Biochemist: Which surface does this minibinder cover on the beta-grasp domain of Synechocystis glutamine synthetase?

The target is: ENIKIIDLKFIDTPGIWQHCSFYYDQLDENSFTEGIPFDGSSIRGWKAINESDMCMVPDPNTATIDPFCKEPTLSMICSIKEPRTG

The starting binder is: SNRAVRIARLFARVFIAAMRNTGDYSLRMTRRRARIMGRLMANSFRKAGLGESHLDIAEAIMRDAGREVGMSRRRLRAFMRTFRRTFRREARRN

Folding the sequences together gives this model.
């Protein structure tokens, strides 16, 4: 139950690659439109600029499956958007 | 049925990109990819109120995706066998 098969990557404000790992059950149809929420306060620079939660929107065209991991892992690059409406 | 097709096409797009970006078509990687795709597809179907009764749709679309990326008949057969088994297992977990 601790197997992680999803790795989502994005570039933070300072321009450094960051990633979040999830179980496969966190990814569904809506992930690619509404995004996957995460706590932006865990990312340096994001907390200083924005105190709200953020969403990662994976880009399916960037998908890879790491051939060298012992556990199969799907990785995608994400854009970041704020989950706030209106 | 339109939603099952839409979800299956989304994950087929993910699969096609993964095959093209990774480039490893070994039998080992074929089975690993099939397990990932089966789990993801089954989970997304379940969240949409769909399930094992829509497996034929998922299979048809994923088989076409495998052909599109140039999988041999042998590797595609292995992929589809593993995909079906994994999809069913995940669909039945709850």
């Amino acid at each position: 139950e601790n197997i992680k098969i999803i790795d989502l990557k994005f570039i933070d404000t300072p321009g450094i690659w960051q990633h979040c790992s999830f179980y496969y059950d966190q990814l569904d149809e809506n992930s690619f439109t509404e995004g996957i929420p995460f706590d932006g306060s865990s990312i340096r620079g994001w907390k200083a600029i924005n105190e709200s939660d953020m969403c990662m929107v994976p880009d399916p065209n960037t998908a890879t499956i790491d051939p060298f991991c012992k556990e199969p892992t799907l990785s995608m690059i994400c854009s970041i958007k704020e989950p706030r409406t209106g | 049925s339109n939603r099952a097709v839409r979800i299956a096409r989304l994950f087929a797009r993910v699969f096609i990109a993964a095959m093209r970006n990774t480039g490893d078509y070994s039998l080992r990687m074929t089975r690993r990819r099939a397990r990932i795709m089966g789990r993801l597809m089954a989970n997304s179907f379940r969240k949409a109120g769909l399930g094992e009764s829509h497996l034929d749709i998922a299979e048809a679309i994923m088989r076409d995706a495998g052909r599109e990326v140039g999988m041999s008949r042998r590797r595609l057969r292995a992929f589809m066998r593993t995909f079906r088994r994994t999809f069913r297992r995940e669909a039945r977990r709850n």

Structural biologist: It covers a hydrophobic patch including target Phe32, Ile65 and Leu74, along with Tyr24 and the acidic Asp28 and Glu29, mainly using its first and third helices. All structures and outcomes here are computed, not measured.

Biochemist: What does I36L+S44E do in the first trial?

Structural biologist: In the third helix, binder Ile36 rests on target Ile65 and Pro72, while binder Ser44 meets target Asp28 and hydrogen-bonds to the Glu29 backbone. Computed binding goes down sharply, so the starting design remains the parent. No reliable pose emerges, but glutamate may be repelled by those acidic residues.

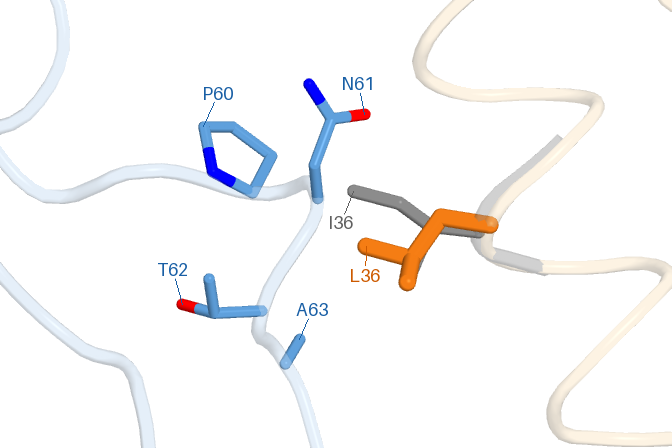
I36L near target Pro60 to Ala63, with the old binder overlaid on the new pose, the old side chain gray, the new one orange and target residues blue. In every panel, a dashed line is a polar contact in that particular model; the text follows the consensus of the predictions, so the two can differ.

Biochemist: And R6N+V14I+A17V, in the first helix?

Structural biologist: Binder Arg6 forms a salt bridge with target Glu29, Val14 sits against target Phe32, Pro60 and Leu74, and Ala17 meets target Asn61. This is a far poorer predicted binder, with no dependable pose. Lost charge pairing or crowding could be responsible.

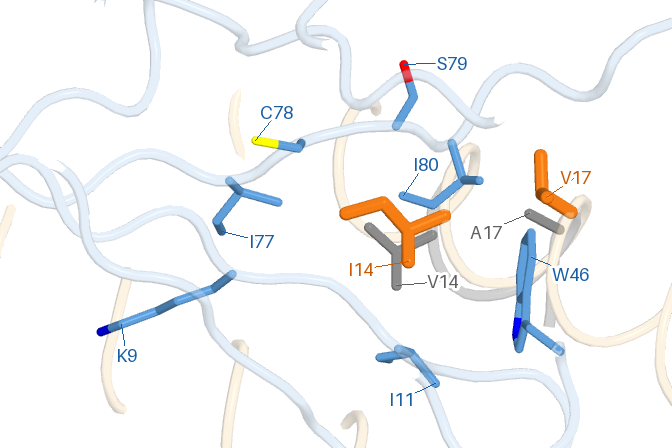
V14I+A17V with the old binder overlaid on the new pose, near target residues including Trp46 and Ile77.

Biochemist: What about F11Y+R33N+H54Y?

Structural biologist: Binder Phe11 touches target Phe32, Arg33 touches target Ile65, and the loop residue His54 has no consistent partner. The modelled interface improves, making this the parent. Binder Tyr11 keeps its contact, Asn33 only grazes its partner, and Tyr54 has none, so the contacts leave the gain unexplained.

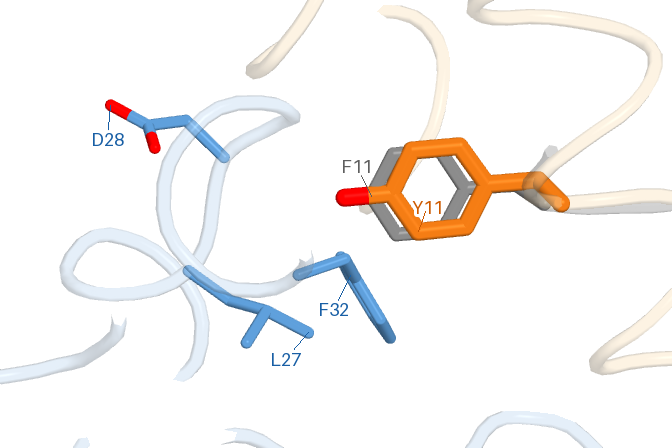
F11Y beside target Leu27, Asp28 and Phe32.

Biochemist: How does M37F+R39L fare?

Structural biologist: In the third helix, binder Met37 makes no lasting contact and Arg39 lies against target Tyr24. The variant is predicted to bind more tightly and becomes the parent. Binder Phe37 reaches target Ile65, and Leu39 meets target Lys4 and Tyr24. Added hydrophobic packing may help, as may less positive charge near the lysine.

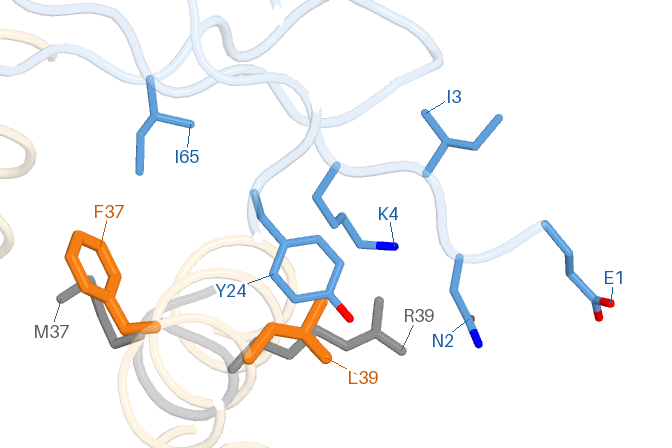
M37F+R39L with target residues including Lys4, Tyr24 and Ile65.

Biochemist: What happens with N21S+M29W?

Structural biologist: Binder Asn21 hydrogen-bonds to the backbone of target Asn61 and Ala63, and Met29, in a binder loop, covers target Ile65 and Pro67. Computed binding goes down. Binder Trp29 adds contact with target Asp66, but Ser21 loses the hydrogen bonds, probably because it is too short.

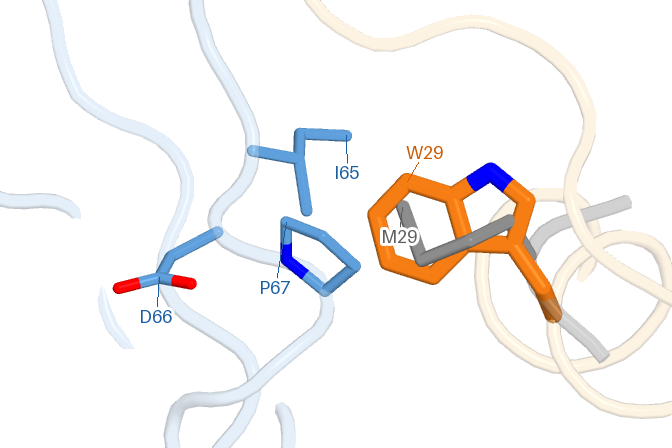
M29W beside target Ile65, Asp66 and Pro67.

Biochemist: And V14I+M29E?

Structural biologist: Binder Val14 sits on the patch around target Phe32, and Met29 on target Ile65 and Pro67. Predicted binding is about the same, so the parent stays. Binder Ile14 adds target Met76, while the binder's Glu29 only brushes target Pro67. Isoleucine seems tolerated, pointing to R6N or A17V in the second trial.

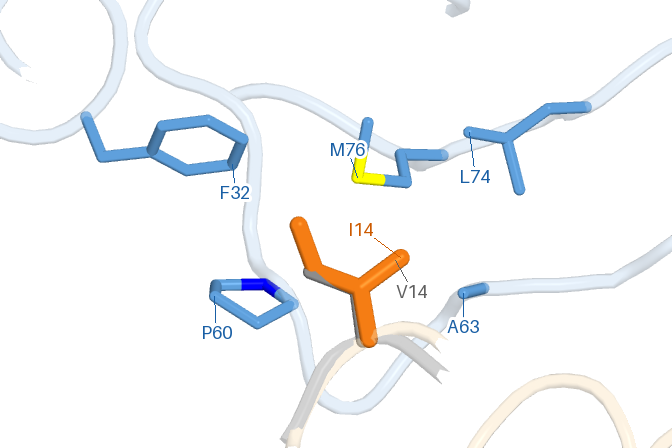
V14I among target Phe32, Pro60, Ala63, Leu74 and Met76.

Biochemist: What comes of S26G+I36L?

Structural biologist: Binder Ser26, in the second helix, has no regular partner, and Ile36 contacts target Ile65 and Pro72. This is expected to be a slightly stronger binder and becomes the parent. Binder Leu36 shifts to target Lys4 and Tyr25 gains target Pro67, though Phe37 leaves target Ile65. Neither edit can be credited alone, but S44E now looks the likelier problem in the first trial.

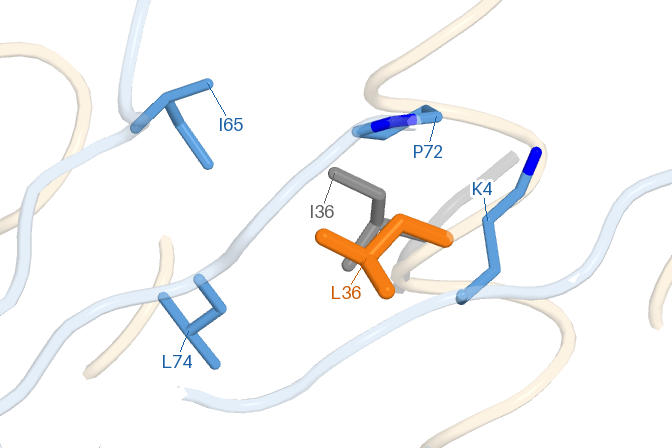
I36L with target Lys4, Ile65, Pro72 and Leu74.

Biochemist: How about Y11F+L39Q?

Structural biologist: Binder Tyr11 now only skims target Leu27 to Glu29 and Phe32, while Leu39 meets target Lys4 and Tyr24. Computed binding hardly moves, and the parent stays. Binder Phe11 rests on target Asp28 and Phe32, and Gln39 keeps target Tyr24, suggesting that both positions allow some variation.

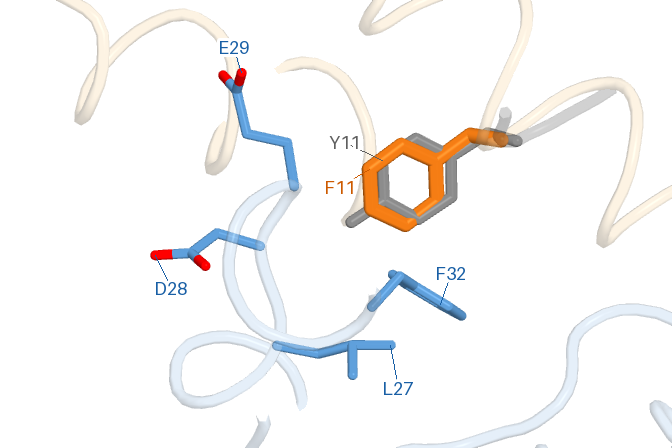
Y11F beside target Leu27, Asp28, Glu29 and Phe32.

Biochemist: And Y11F+N33A?

Structural biologist: Both old contacts are light, binder Tyr11 around target Phe32 and Asn33 at target Ile65. The modelled interface is about as good, and neither edit is kept. Binder Phe11 again meets target Asp28 and Phe32, and Ala33 remains marginal. The hydroxyl and amide both appear dispensable.

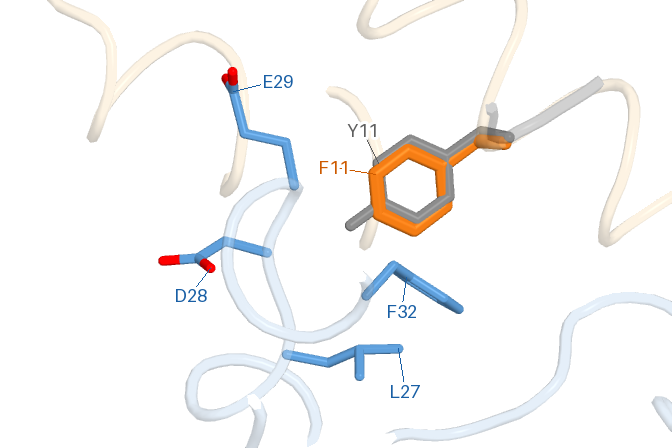
Y11F with target Leu27 to Glu29 and Phe32.

Biochemist: What does I7Y+A18Y do?

Structural biologist: Binder Ile7 leans on target Glu29, and Ala18 lies against target Ala63, Thr64 and Ile65. The modelled interface deteriorates greatly. Binder Tyr7 hydrogen-bonds to target Glu29 and Tyr18 reaches target Leu74, but binder Val14 loses that leucine and Arg3 loses its salt bridge. A ring replacing the small alanine may displace the helix.

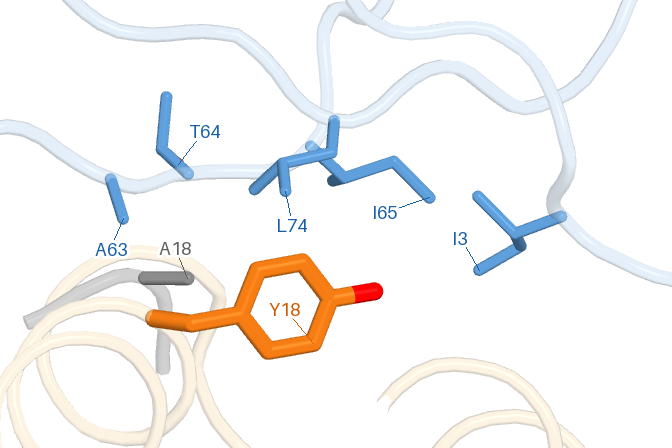
A18Y among target Ile3, Ala63, Thr64, Ile65 and Leu74.

Biochemist: What of T30I+N33R+L39R, in the third helix?

Structural biologist: Binder Thr30 has no stable contact, Asn33 grazes target Ile65, and Leu39 touches target Lys4 and Tyr24. Computed binding stays level, leaving the parent in place. The restored arginines contact target Ile65 and Tyr24, so their earlier removal may not explain those gains.

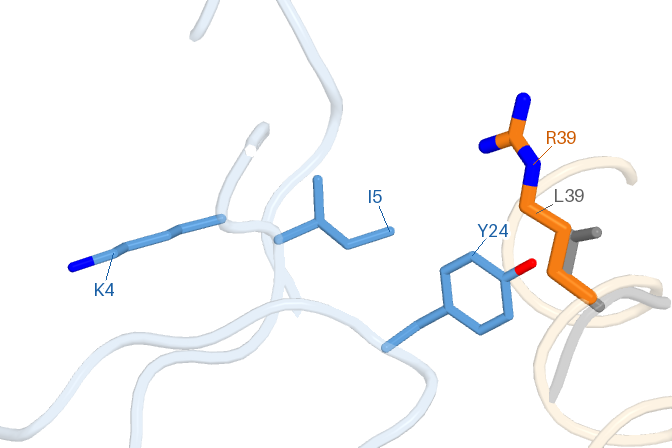
L39R beside target Lys4, Ile5 and Tyr24.

Biochemist: And M19D+N21Y?

Structural biologist: Binder Met19 brushes target Ile65, while Asn21 bonds to the backbone of target Asn61 and Ala63. The variant is predicted to bind more weakly. Binder Asp19 has no settled partner, and Tyr21 lies on target Thr62 and Thr64 without those bonds. Their loss fits both replacements of Asn21, though neither comes alone.

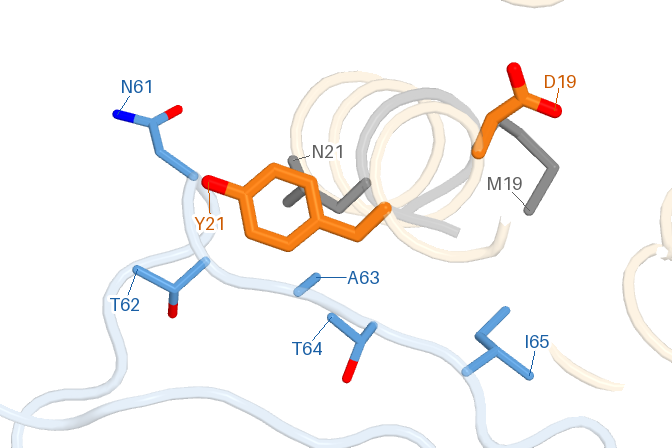
M19D+N21Y along target Asn61 to Ile65.

Biochemist: How does R28Y+N33A turn out?

Structural biologist: Binder Arg28, in the second helix, lacks a persistent contact, and Asn33 skims target Ile65. Predicted binding is essentially unchanged, and the parent stays. The replacements engage the target no more than before, which probably explains it.

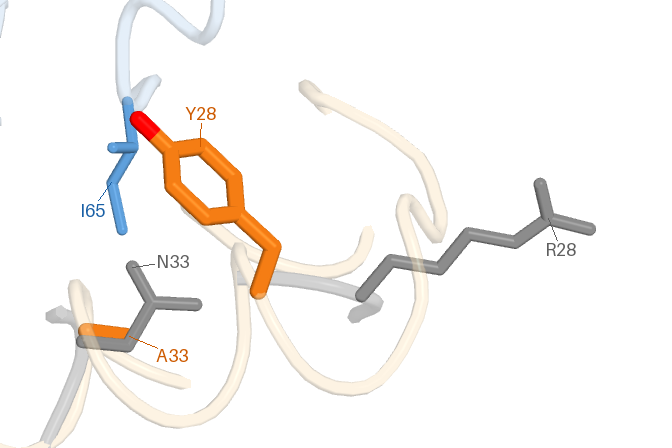
R28Y+N33A with target Ile65.

Biochemist: What about K47N+E90L?

Structural biologist: Binder Lys47 forms a salt bridge with target Asp28 and bonds to the Asp25 backbone. Glu90, in the binder's fifth helix, hydrogen-bonds to target Tyr24. Computed binding holds steady, and neither edit is kept. Binder Asn47 hydrogen-bonds to target Asp28 and Leu90 still touches target Tyr24, which may compensate.

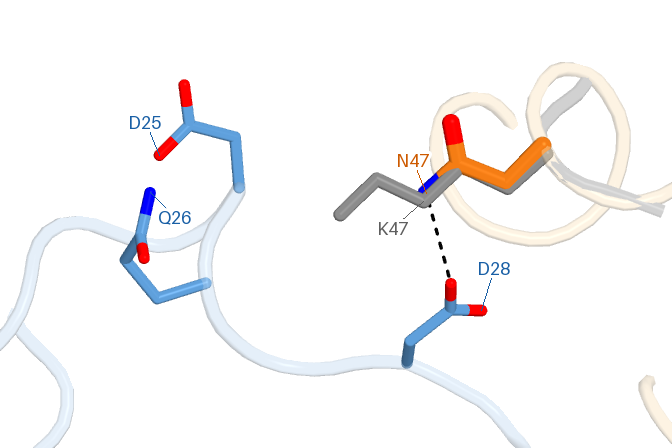
K47N beside target Asp25, Gln26 and Asp28.

Biochemist: And M29S+A91L?

Structural biologist: Binder Met29 rests on target Ile65, while Ala91 has no regular partner. This is a comparable predicted binder, so the parent remains. Binder Ser29 just reaches target Pro67, and Leu91 gains no lasting contact. The methionine seems to contribute little.

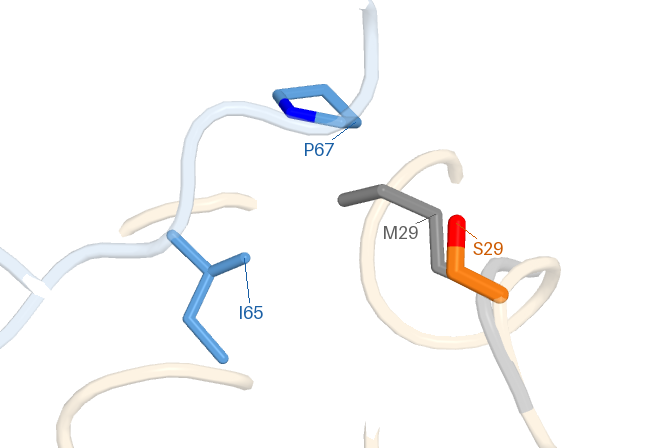
M29S near target Ile65 and Pro67.

Biochemist: What follows from A18N+L39F+S44N?

Structural biologist: Binder Ala18 lies on target Ala63 to Ile65, Leu39 meets target Lys4 and Tyr24, and Ser44 grazes target Leu27 to Glu29. This is expected to be a much weaker binder. Binder Phe39 keeps the same partners and both asparagines bond to target backbone, but binder Thr22 loses its bond to target Ile65. Crowding at binder position 18 or 44 would fit the earlier trials.

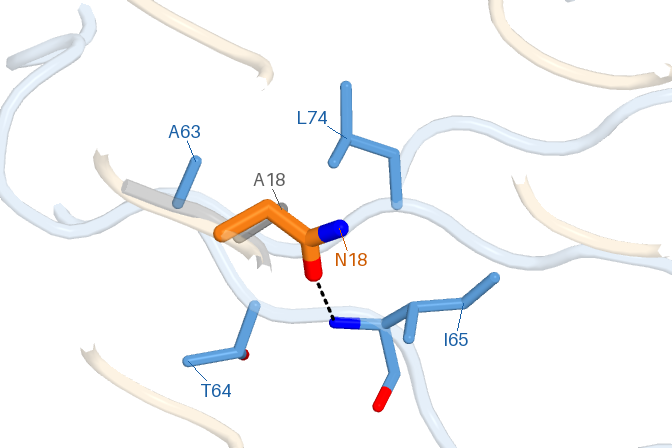
A18N among target Ala63, Thr64, Ile65 and Leu74.

Biochemist: And L10F+R32Y?

Structural biologist: Binder Leu10 contacts target Glu29 and Phe32, and Arg32 contacts target Pro72. The result is a poorer predicted binder. Binder Phe10 meets target Phe32 and Pro60, while Tyr32 spreads over target Ile65, Pro72 and Thr73 and bonds to the Leu74 backbone. However, binder Arg3, Arg13 and Val14 lose contacts, perhaps because the rings disturb how the first helix sits.

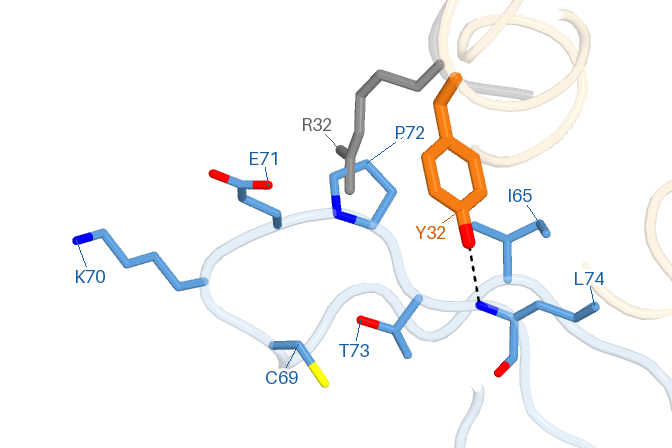
R32Y with target Ile65 and Cys69 to Leu74.

Biochemist: Which design is best overall?

Structural biologist: The parent from the seventh trial, carrying F11Y+S26G+R33N+I36L+M37F+R39L+H54Y. It is a far better predicted binder than the start, with moderate confidence in its modelled interface.

Its sequence is: SNRAVRIARLYARVFIAAMRNTGDYGLRMTRRNARLFGLLMANSFRKAGLGESYLDIAEAIMRDAGREVGMSRRRLRAFMRTFRRTFRREARRN

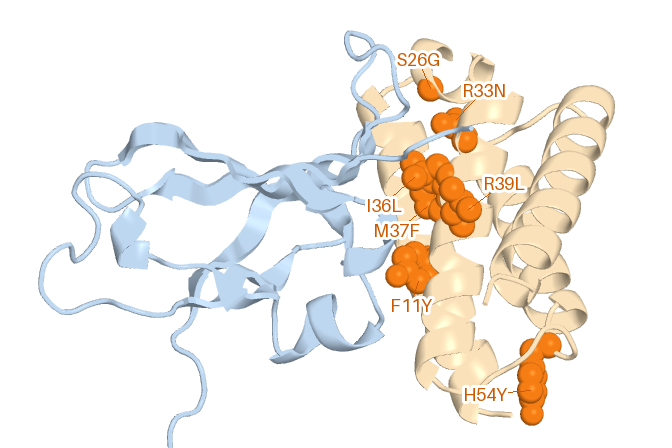
The final complex, with the target pale blue, the binder pale orange and side chains that differ from the start as orange spheres.

Biochemist: So what does this target want from a binder?

Structural biologist: The predictions favor a close-fitting first helix. Binder Leu10 and Val14 supply aliphatic packing around target Phe32, a small Ala18 fits against target Ala63 to Ile65, and binder Asn21 and Thr22 hydrogen-bond to target backbone. Binder Arg3 and Arg6 pair with target Glu29. In the third helix, binder Leu39, Leu40 and Asn43 cover target Tyr24, and lysine or asparagine at binder position 47 engages target Asp28. Binder positions 29, 33 and 39 accept varied side chains.

Because the edits come in groups, the cautions are inferences. The predictions favor keeping binder positions 18 and 44 small, avoiding an acid at 44, retaining Asn21, and not placing rings at 10 and 32 together.